Client: My target is an HpcH/HpaI aldolase/citrate lyase domain-containing protein from Collinsella, possibly just one domain of it.

Target sequence: METTARGDVPKTLQTIAYISIPKSADLEFLLWDLQDAIAAYAQISGTALPHPVDLEADDAGSVAGTADGIVFAVEDAPNDEAMAPIEQVLDRFGGAGTRAYVVAQADIGGLERAHELVVRLRAACDLRGLSWCGGVVACTGSGIAALRHSPRMGLLRRPFSEAMDKLVGAVRMGCSVEHAQRLGGGNAANVDADGMVCAEPAVPAPIWRGVLKRLGAHAQTKI

Starting 65-residue minibinder: MGELTEDDVLEYLFGDKEDKPTLKKKIREDSKGSGLSDKQIDRIVDIILEVKAETDKPIEELLEK

Backbone model:
Amino acid sequence: METTARGDVPKTLQTIAYISIPKSADLEFLLWDLQDAIAAYAQISGTALPHPVDLEADDAGSVAGTADGIVFAVEDAPNDEAMAPIEQVLDRFGGAGTRAYVVAQADIGGLERAHELVVRLRAACDLRGLSWCGGVVACTGSGIAALRHSPRMGLLRRPFSEAMDKLVGAVRMGCSVEHAQRLGGGNAANVDADGMVCAEPAVPAPIWRGVLKRLGAHAQTKI
Amino acid sequence: MGELTEDDVLEYLFGDKEDKPTLKKKIREDSKGSGLSDKQIDRIVDIILEVKAETDKPIEELLEK
Repeated sequence: METTARGDVPKTLQTIAYISIPKSADLEFLLWDLQDAIAAYAQISGTALPHPVDLEADDAGSVAGTADGIVFAVEDAPNDEAMAPIEQVLDRFGGAGTRAYVVAQADIGGLERAHELVVRLRAACDLRGLSWCGGVVACTGSGIAALRHSPRMGLLRRPFSEAMDKLVGAVRMGCSVEHAQRLGGGNAANVDADGMVCAEPAVPAPIWRGVLKRLGAHAQTKI
Repeated sequence: MGELTEDDVLEYLFGDKEDKPTLKKKIREDSKGSGLSDKQIDRIVDIILEVKAETDKPIEELLEK
């Protein structure tokens, strides 16, 4: 059995396309956190930063044809409506083994439904010849963008930041999340069968929801 | 969190400043009938206090511009 479309072979990515589907403050925050962390690791290690491209700003689609990696952030939706816009974006890639990474935002306690979405995303990538590399399921519920000024490794953000750091490793190596974890001298115990690292809040849901609601409302108030 | 509501949590986090013993007592009283053990309630109090400390600084920064 041969799986040449998998991201098991490291590949230095030169250009990575980023997009949130749909456009939302939460998904944009998650992609921002990832890109910020990739940049920090490249600077610390003295390595080149893959050129990031906002796919939303790609007027002629020329960037999609040249990107060797895509990171797409998606919301977990309960039905097939979520897949059509995602598939339209994925159709823009030529299928030349472009590394595909995902950040899936899910509800608190929504891992089972998020798994169903991930299975569909993987299939959509495979159908188009993309190299599925996995990613992160972030069970944040709505409003995670409110934590943008909170400490990245504080109690609130740490589970998600740690999961994102595993995705950072994979993107920097240009391979699957599972393979990057194995290359890092560990095992892939925290990576599921579809290559995803799943993160949930470290605090009970009422506390989590209350914090996100209050900080979100506060952030909208200008001084 | 059987008896504790989102509104209760918001009051603990963002209400008037209260010292730790007073806040702990309030949370314990509000948690009666929830089925939570004393140990679980102590953990919830510690979480709320740690969260409050983490969130107070970002709010001040936002208000400052």

Where is the site?

Consultant: It spans a target helix, P206 to H218, and loops around L155 and V203. All structures and outcomes here come from computation, not from measurements of binding.

Client: How does V51L+L63W affect predicted affinity?

Consultant: Binder V51, in helix 3, rests on target L156; L63, in helix 4, has no steady contact. Predicted affinity decreases, and no reliable pose emerges. Either larger side chain might disrupt packing.

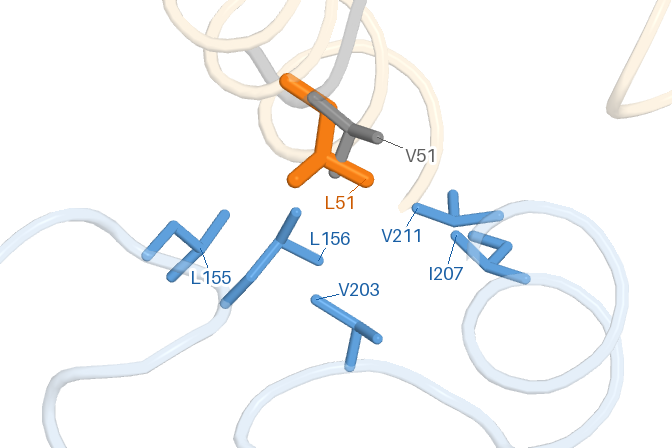
V51L near target L156, V203 and V211, with the old side chain gray, the new one orange and target residues blue. Each close-up shows one of several predicted models, with close polar atoms joined by dashes; the text counts only contacts that most of the models share.

Client: Does E64M help or hurt?

Consultant: E64, in helix 4, has no lasting target contact, yet the mutation is predicted to hurt. M64 has none either, but the binder shifts, gaining packing on the target helix and losing some at target L155, L156 and P204. The effect seems indirect.

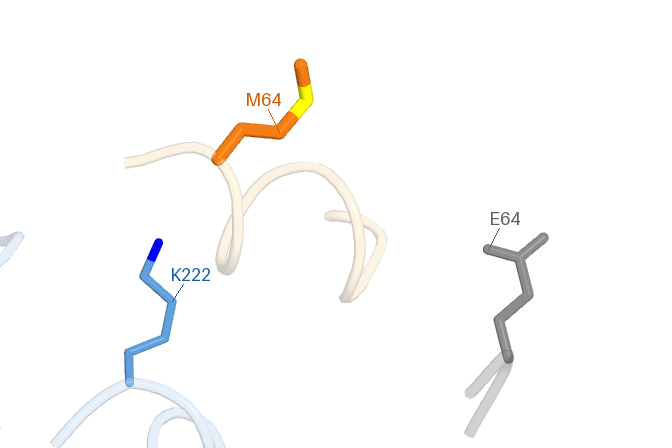
E64M near target K222, with the old binder overlaid on the new pose.

Client: Is the L13R variant expected to lose affinity?

Consultant: L13, in helix 1, grazes target V211. Yes, a large loss is predicted, with no dependable pose. This hydrophobic patch probably accommodates a long, charged side chain poorly.

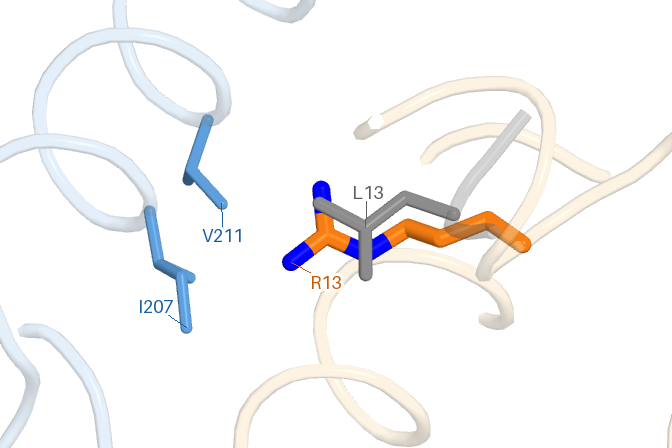
L13R beside target I207 and V211.

Client: Would M1L+E6Y strengthen predicted binding?

Consultant: Terminal M1 has no steady contact; E6, in helix 1, lies against target R209 and G210. No, modelled binding weakens instead. L1 stays uninvolved and Y6 keeps only R209. Losing a negative charge beside arginine may matter, though the mutations aren't separated.

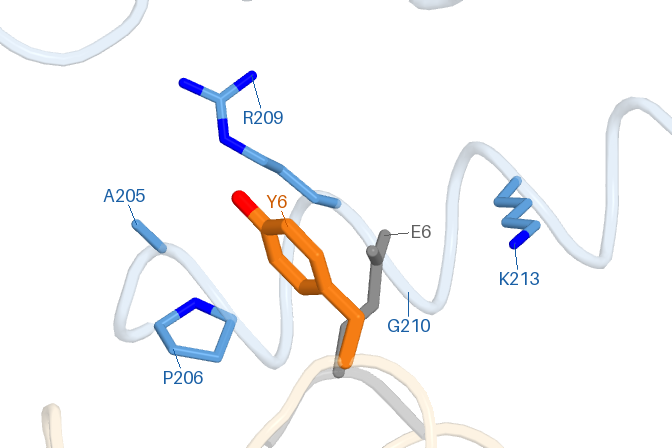
E6Y near target R209, G210 and K213.

Client: With only L62M changed, would modelled binding remain the same?

Consultant: L62, in helix 4, brushes target H149. Yes, it is predicted to stay about the same. Methionine, similarly hydrophobic, makes the same glancing contact. The starting design remains the current lead.

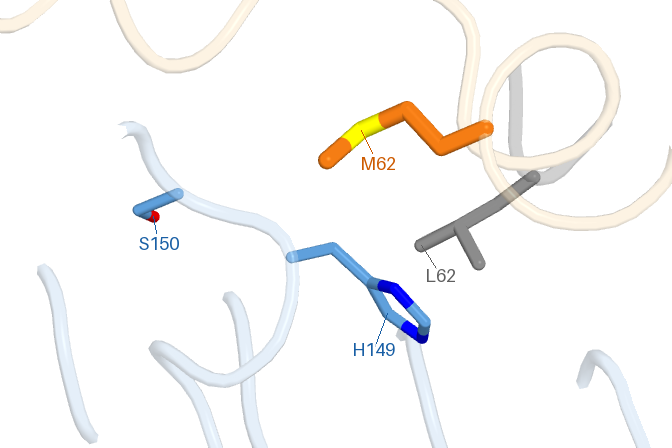
L62M near target H149 and S150, with the old binder overlaid on the new pose.

Client: Is G33F likely to be harmful?

Consultant: G33 sits in a binder loop without steady target contact. No, a benefit is predicted, making this the current lead. F33 doesn't engage the target either, so it may act through loop shape. Elsewhere, binder D7 gains a salt bridge to target K213, and L4 and L13 meet target P206 and G210, while V51 leaves target L156.

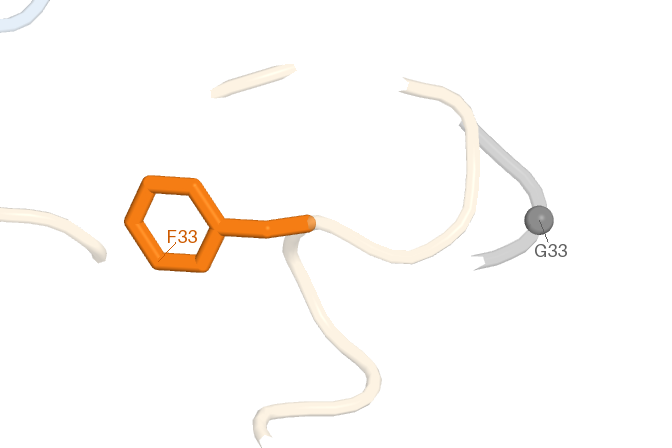
G33F, with the old binder overlaid on the new pose and no target residue close enough to draw.

Client: What is the effect of E6W+E50V?

Consultant: E6 contacts target R209, and E50, in helix 3, contacts target L155. Computed affinity falls sharply. V50 keeps L155, but W6 moves to target P204, P206 and I207, and the shifted binder loses its D7 salt bridge. Tryptophan may pull helix 1 toward that hydrophobic patch.

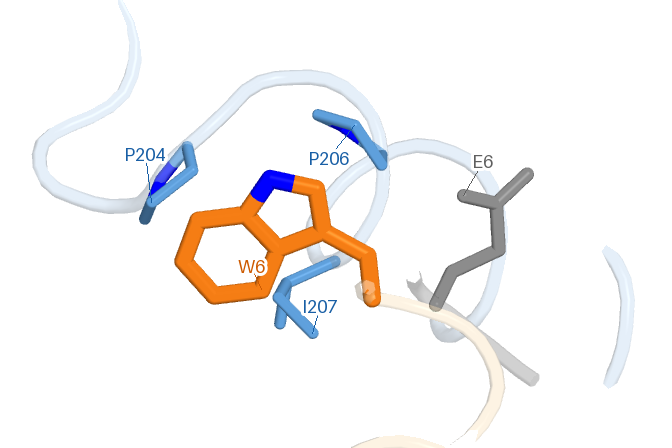
E6W by target P204, P206 and I207, with the old binder overlaid on the new pose.

Client: Would F14Y hurt or help?

Consultant: F14, in helix 1, lies against target V211 and R214. Neither, by prediction. Y14 retains only R214, which gains a hydrogen bond from binder T55. These changes may offset each other.

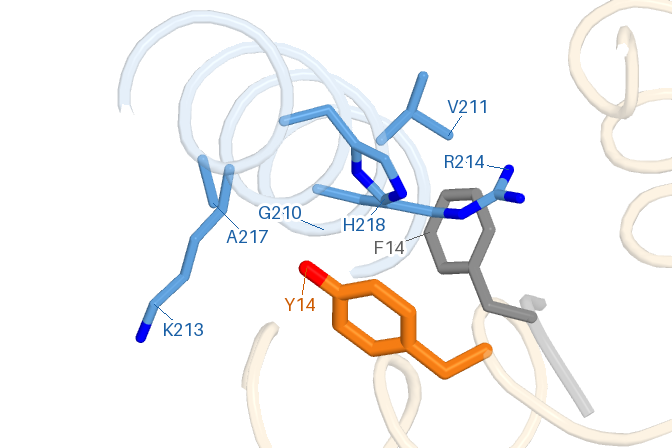
F14Y near target V211 and R214.

Client: Is K25A expected to cost affinity?

Consultant: K25, in helix 2, makes no stable target contact. No, predicted affinity is preserved. Alanine makes none either, as fits a position outside the interface.

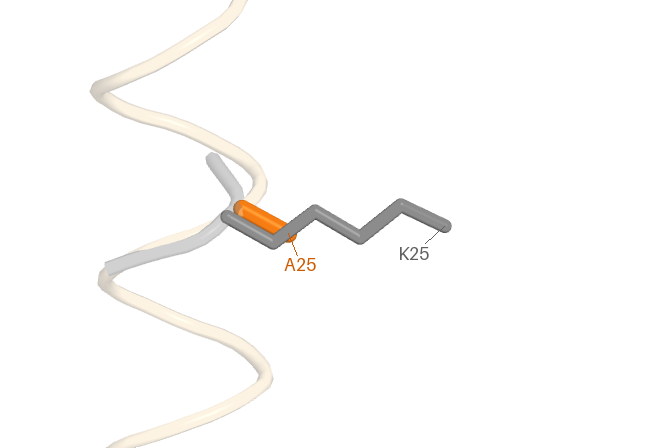
K25A, with no target residue near enough to show.

Client: If the binder carried E54F+L62Y, would its predicted binding get stronger?

Consultant: E54, in helix 3, nestles against target P151, G154, L155 and L156, hydrogen-bonding to the L155 backbone; L62 now lacks steady contact. No, binding is expected to weaken. The pose shifts, with F54 against target H149, L215 and H218 and Y62 unengaged. Phenylalanine cannot supply that hydrogen bond, a plausible cause.

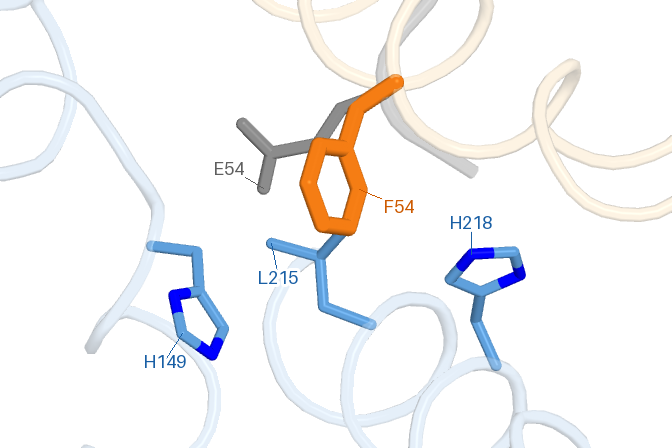
E54F by target H149, L215 and H218, with the old binder overlaid on the new pose.

Client: Would E61S+L62M leave modelled binding unchanged?

Consultant: Neither helix 4 residue consistently touches the target. Yes, predicted binding is about the same. S61 stays free, M62 reaches target H218 and binder T55 hydrogen-bonds to target R214, while binder V9 leaves target P206. New contacts evidently need not bring a net gain.

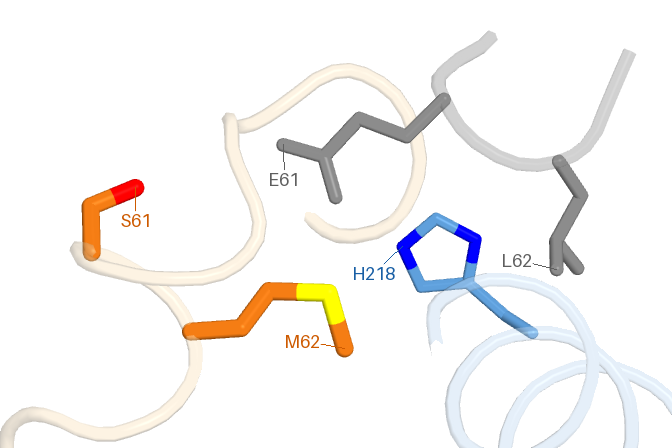
E61S+L62M with target H218, the old binder overlaid on the new pose.

Client: Is E6W alone likely to do harm?

Consultant: In the current lead, still the G33F variant, E6 rests on target R209. Yes, severe harm is predicted, with no trustworthy pose. So tryptophan is damaging without E50V. Every variant with an aromatic here fares worse, suggesting this basic neighborhood prefers glutamate's charge or smaller size.

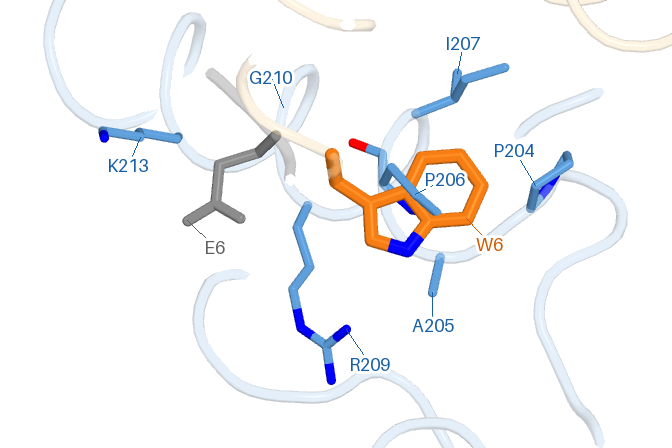
E6W near target P206, R209 and K213, with the variant overlaid on the earlier pose.

Client: What does I48Q do to computed affinity?

Consultant: I48, in helix 3, only skims target I207. Predicted affinity drops steeply, and the pose becomes uncertain. So light a contact hardly explains that; polar glutamine may disturb the binder's own hydrophobic packing.

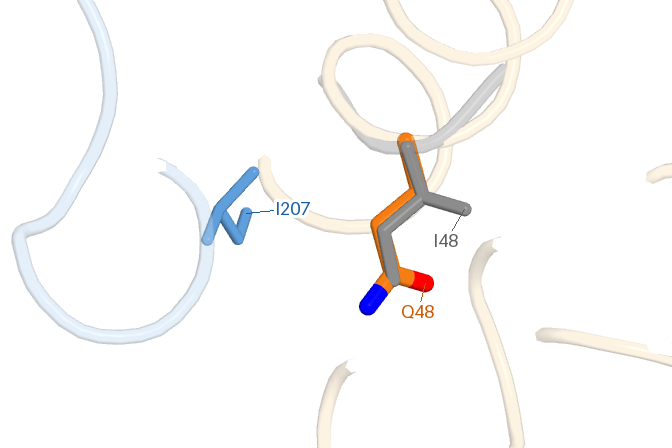
I48Q beside target I207.

Client: Does I47V+K65Q hurt or help?

Consultant: I47, in helix 3, sits against target V203, P204 and I207; terminal K65 has no steady contact. The pair is predicted to help greatly and joins the current lead. The binder shifts: V47 meets target L155, L156 and V203, Q65 grazes target H149, and E6 replaces D7 in the salt bridge to target K213. Smaller valine may allow a better fit, but neither mutation is tested alone.

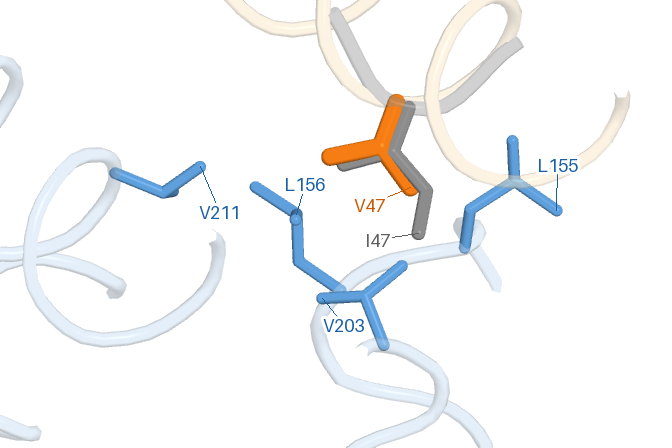
I47V among target L155, L156 and V203, with the old binder overlaid on the new pose.

Client: Is the R43E+Q65M variant expected to lose affinity?

Consultant: R43, in helix 3, lightly touches target A202 and V203, as Q65 does H149. Yes, the predicted loss is large. M65 still grazes H149, while E43 moves onto target L155; binder E50 loses L155 and V47 loses V203. The charge reversal may unsettle helix 3, though M65 could contribute.

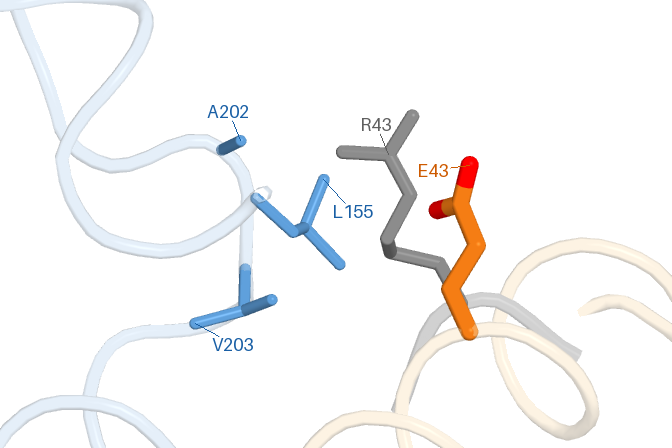
R43E near target L155, A202 and V203.

Client: Would D46N+E60I make predicted binding stronger?

Consultant: D46, in helix 3, brushes target L155; E60, in helix 4, brushes target K222 and I223. No, modelled binding weakens greatly. Neither replacement holds a contact, and binder L62 loses target H149. Removing negative charges may matter, but these small contact changes don't explain so large a drop.

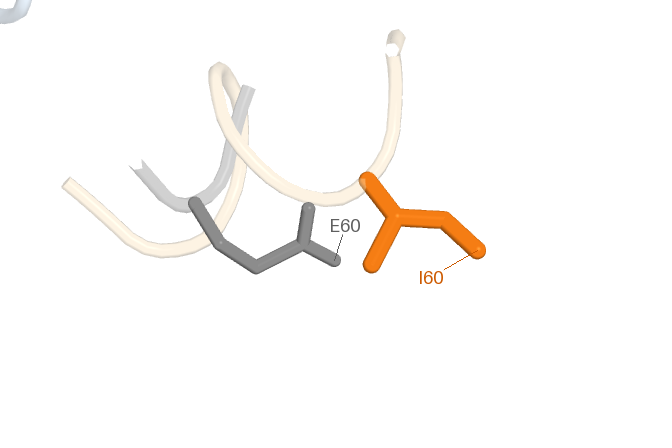
E60I, with the old binder overlaid on the new pose and no target residue within drawing range.

Client: If F14E+L36Y were the only difference, would modelled binding stay the same?

Consultant: F14 lies against target R214, and loop residue L36 just reaches target P204. No, predicted binding increases, so both mutations are kept. Y36 settles on target P204 and I207, while E14 keeps R214. Binder V51 regains target L156, and E6 still touches target K213 but loses the salt bridge. Broader packing by tyrosine or an acid near arginine could explain the gain.

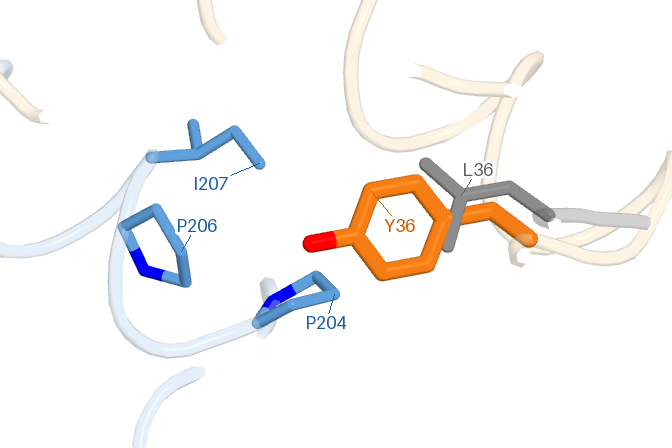
L36Y beside target P204, P206 and I207.

Client: Which design is best overall?

Consultant: The one carrying F14E+G33F+L36Y+I47V+K65Q. It is predicted to bind far better than the start, with a confidently modelled interface.

Its sequence: MGELTEDDVLEYLEGDKEDKPTLKKKIREDSKFSGYSDKQIDRIVDVILEVKAETDKPIEELLEQ

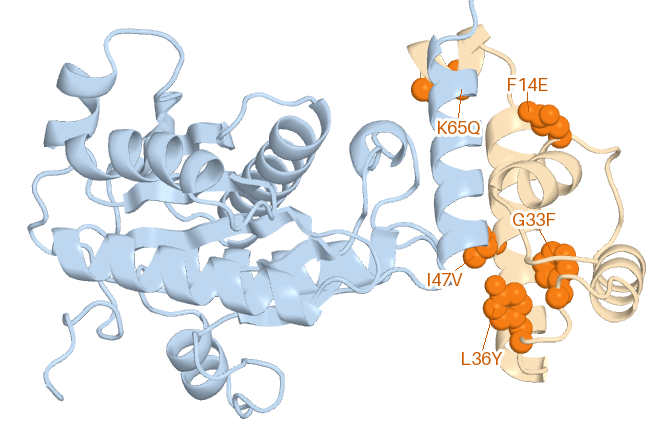
The whole final complex, with the target pale blue, the binder pale orange and side chains that differ from the start as orange spheres.

Client: What does this target want from a binder?

Consultant: The predictions favor a hydrophobic center with polar edges. Binder L4, V9, L10 and L13 cover the target helix from P206 to R214. Y36 and I44 cover target P204 and I207, while compact V47 and V51 meet target L156. At the edges, binder E6 and E14 place acids by target R209, K213 and R214, and R43, E50 and E54 hydrogen-bond to the target's A202 backbone, L155 backbone and S150, respectively. F33 appears to help indirectly.

They argue most clearly against tryptophan at binder position 6, arginine at 13 and glutamine at 48, so even lightly touching hydrophobic residues deserve care. Paired mutations also caution, less conclusively, against enlarging V51, making E54 aromatic, reversing R43's charge or neutralizing D46 and E60.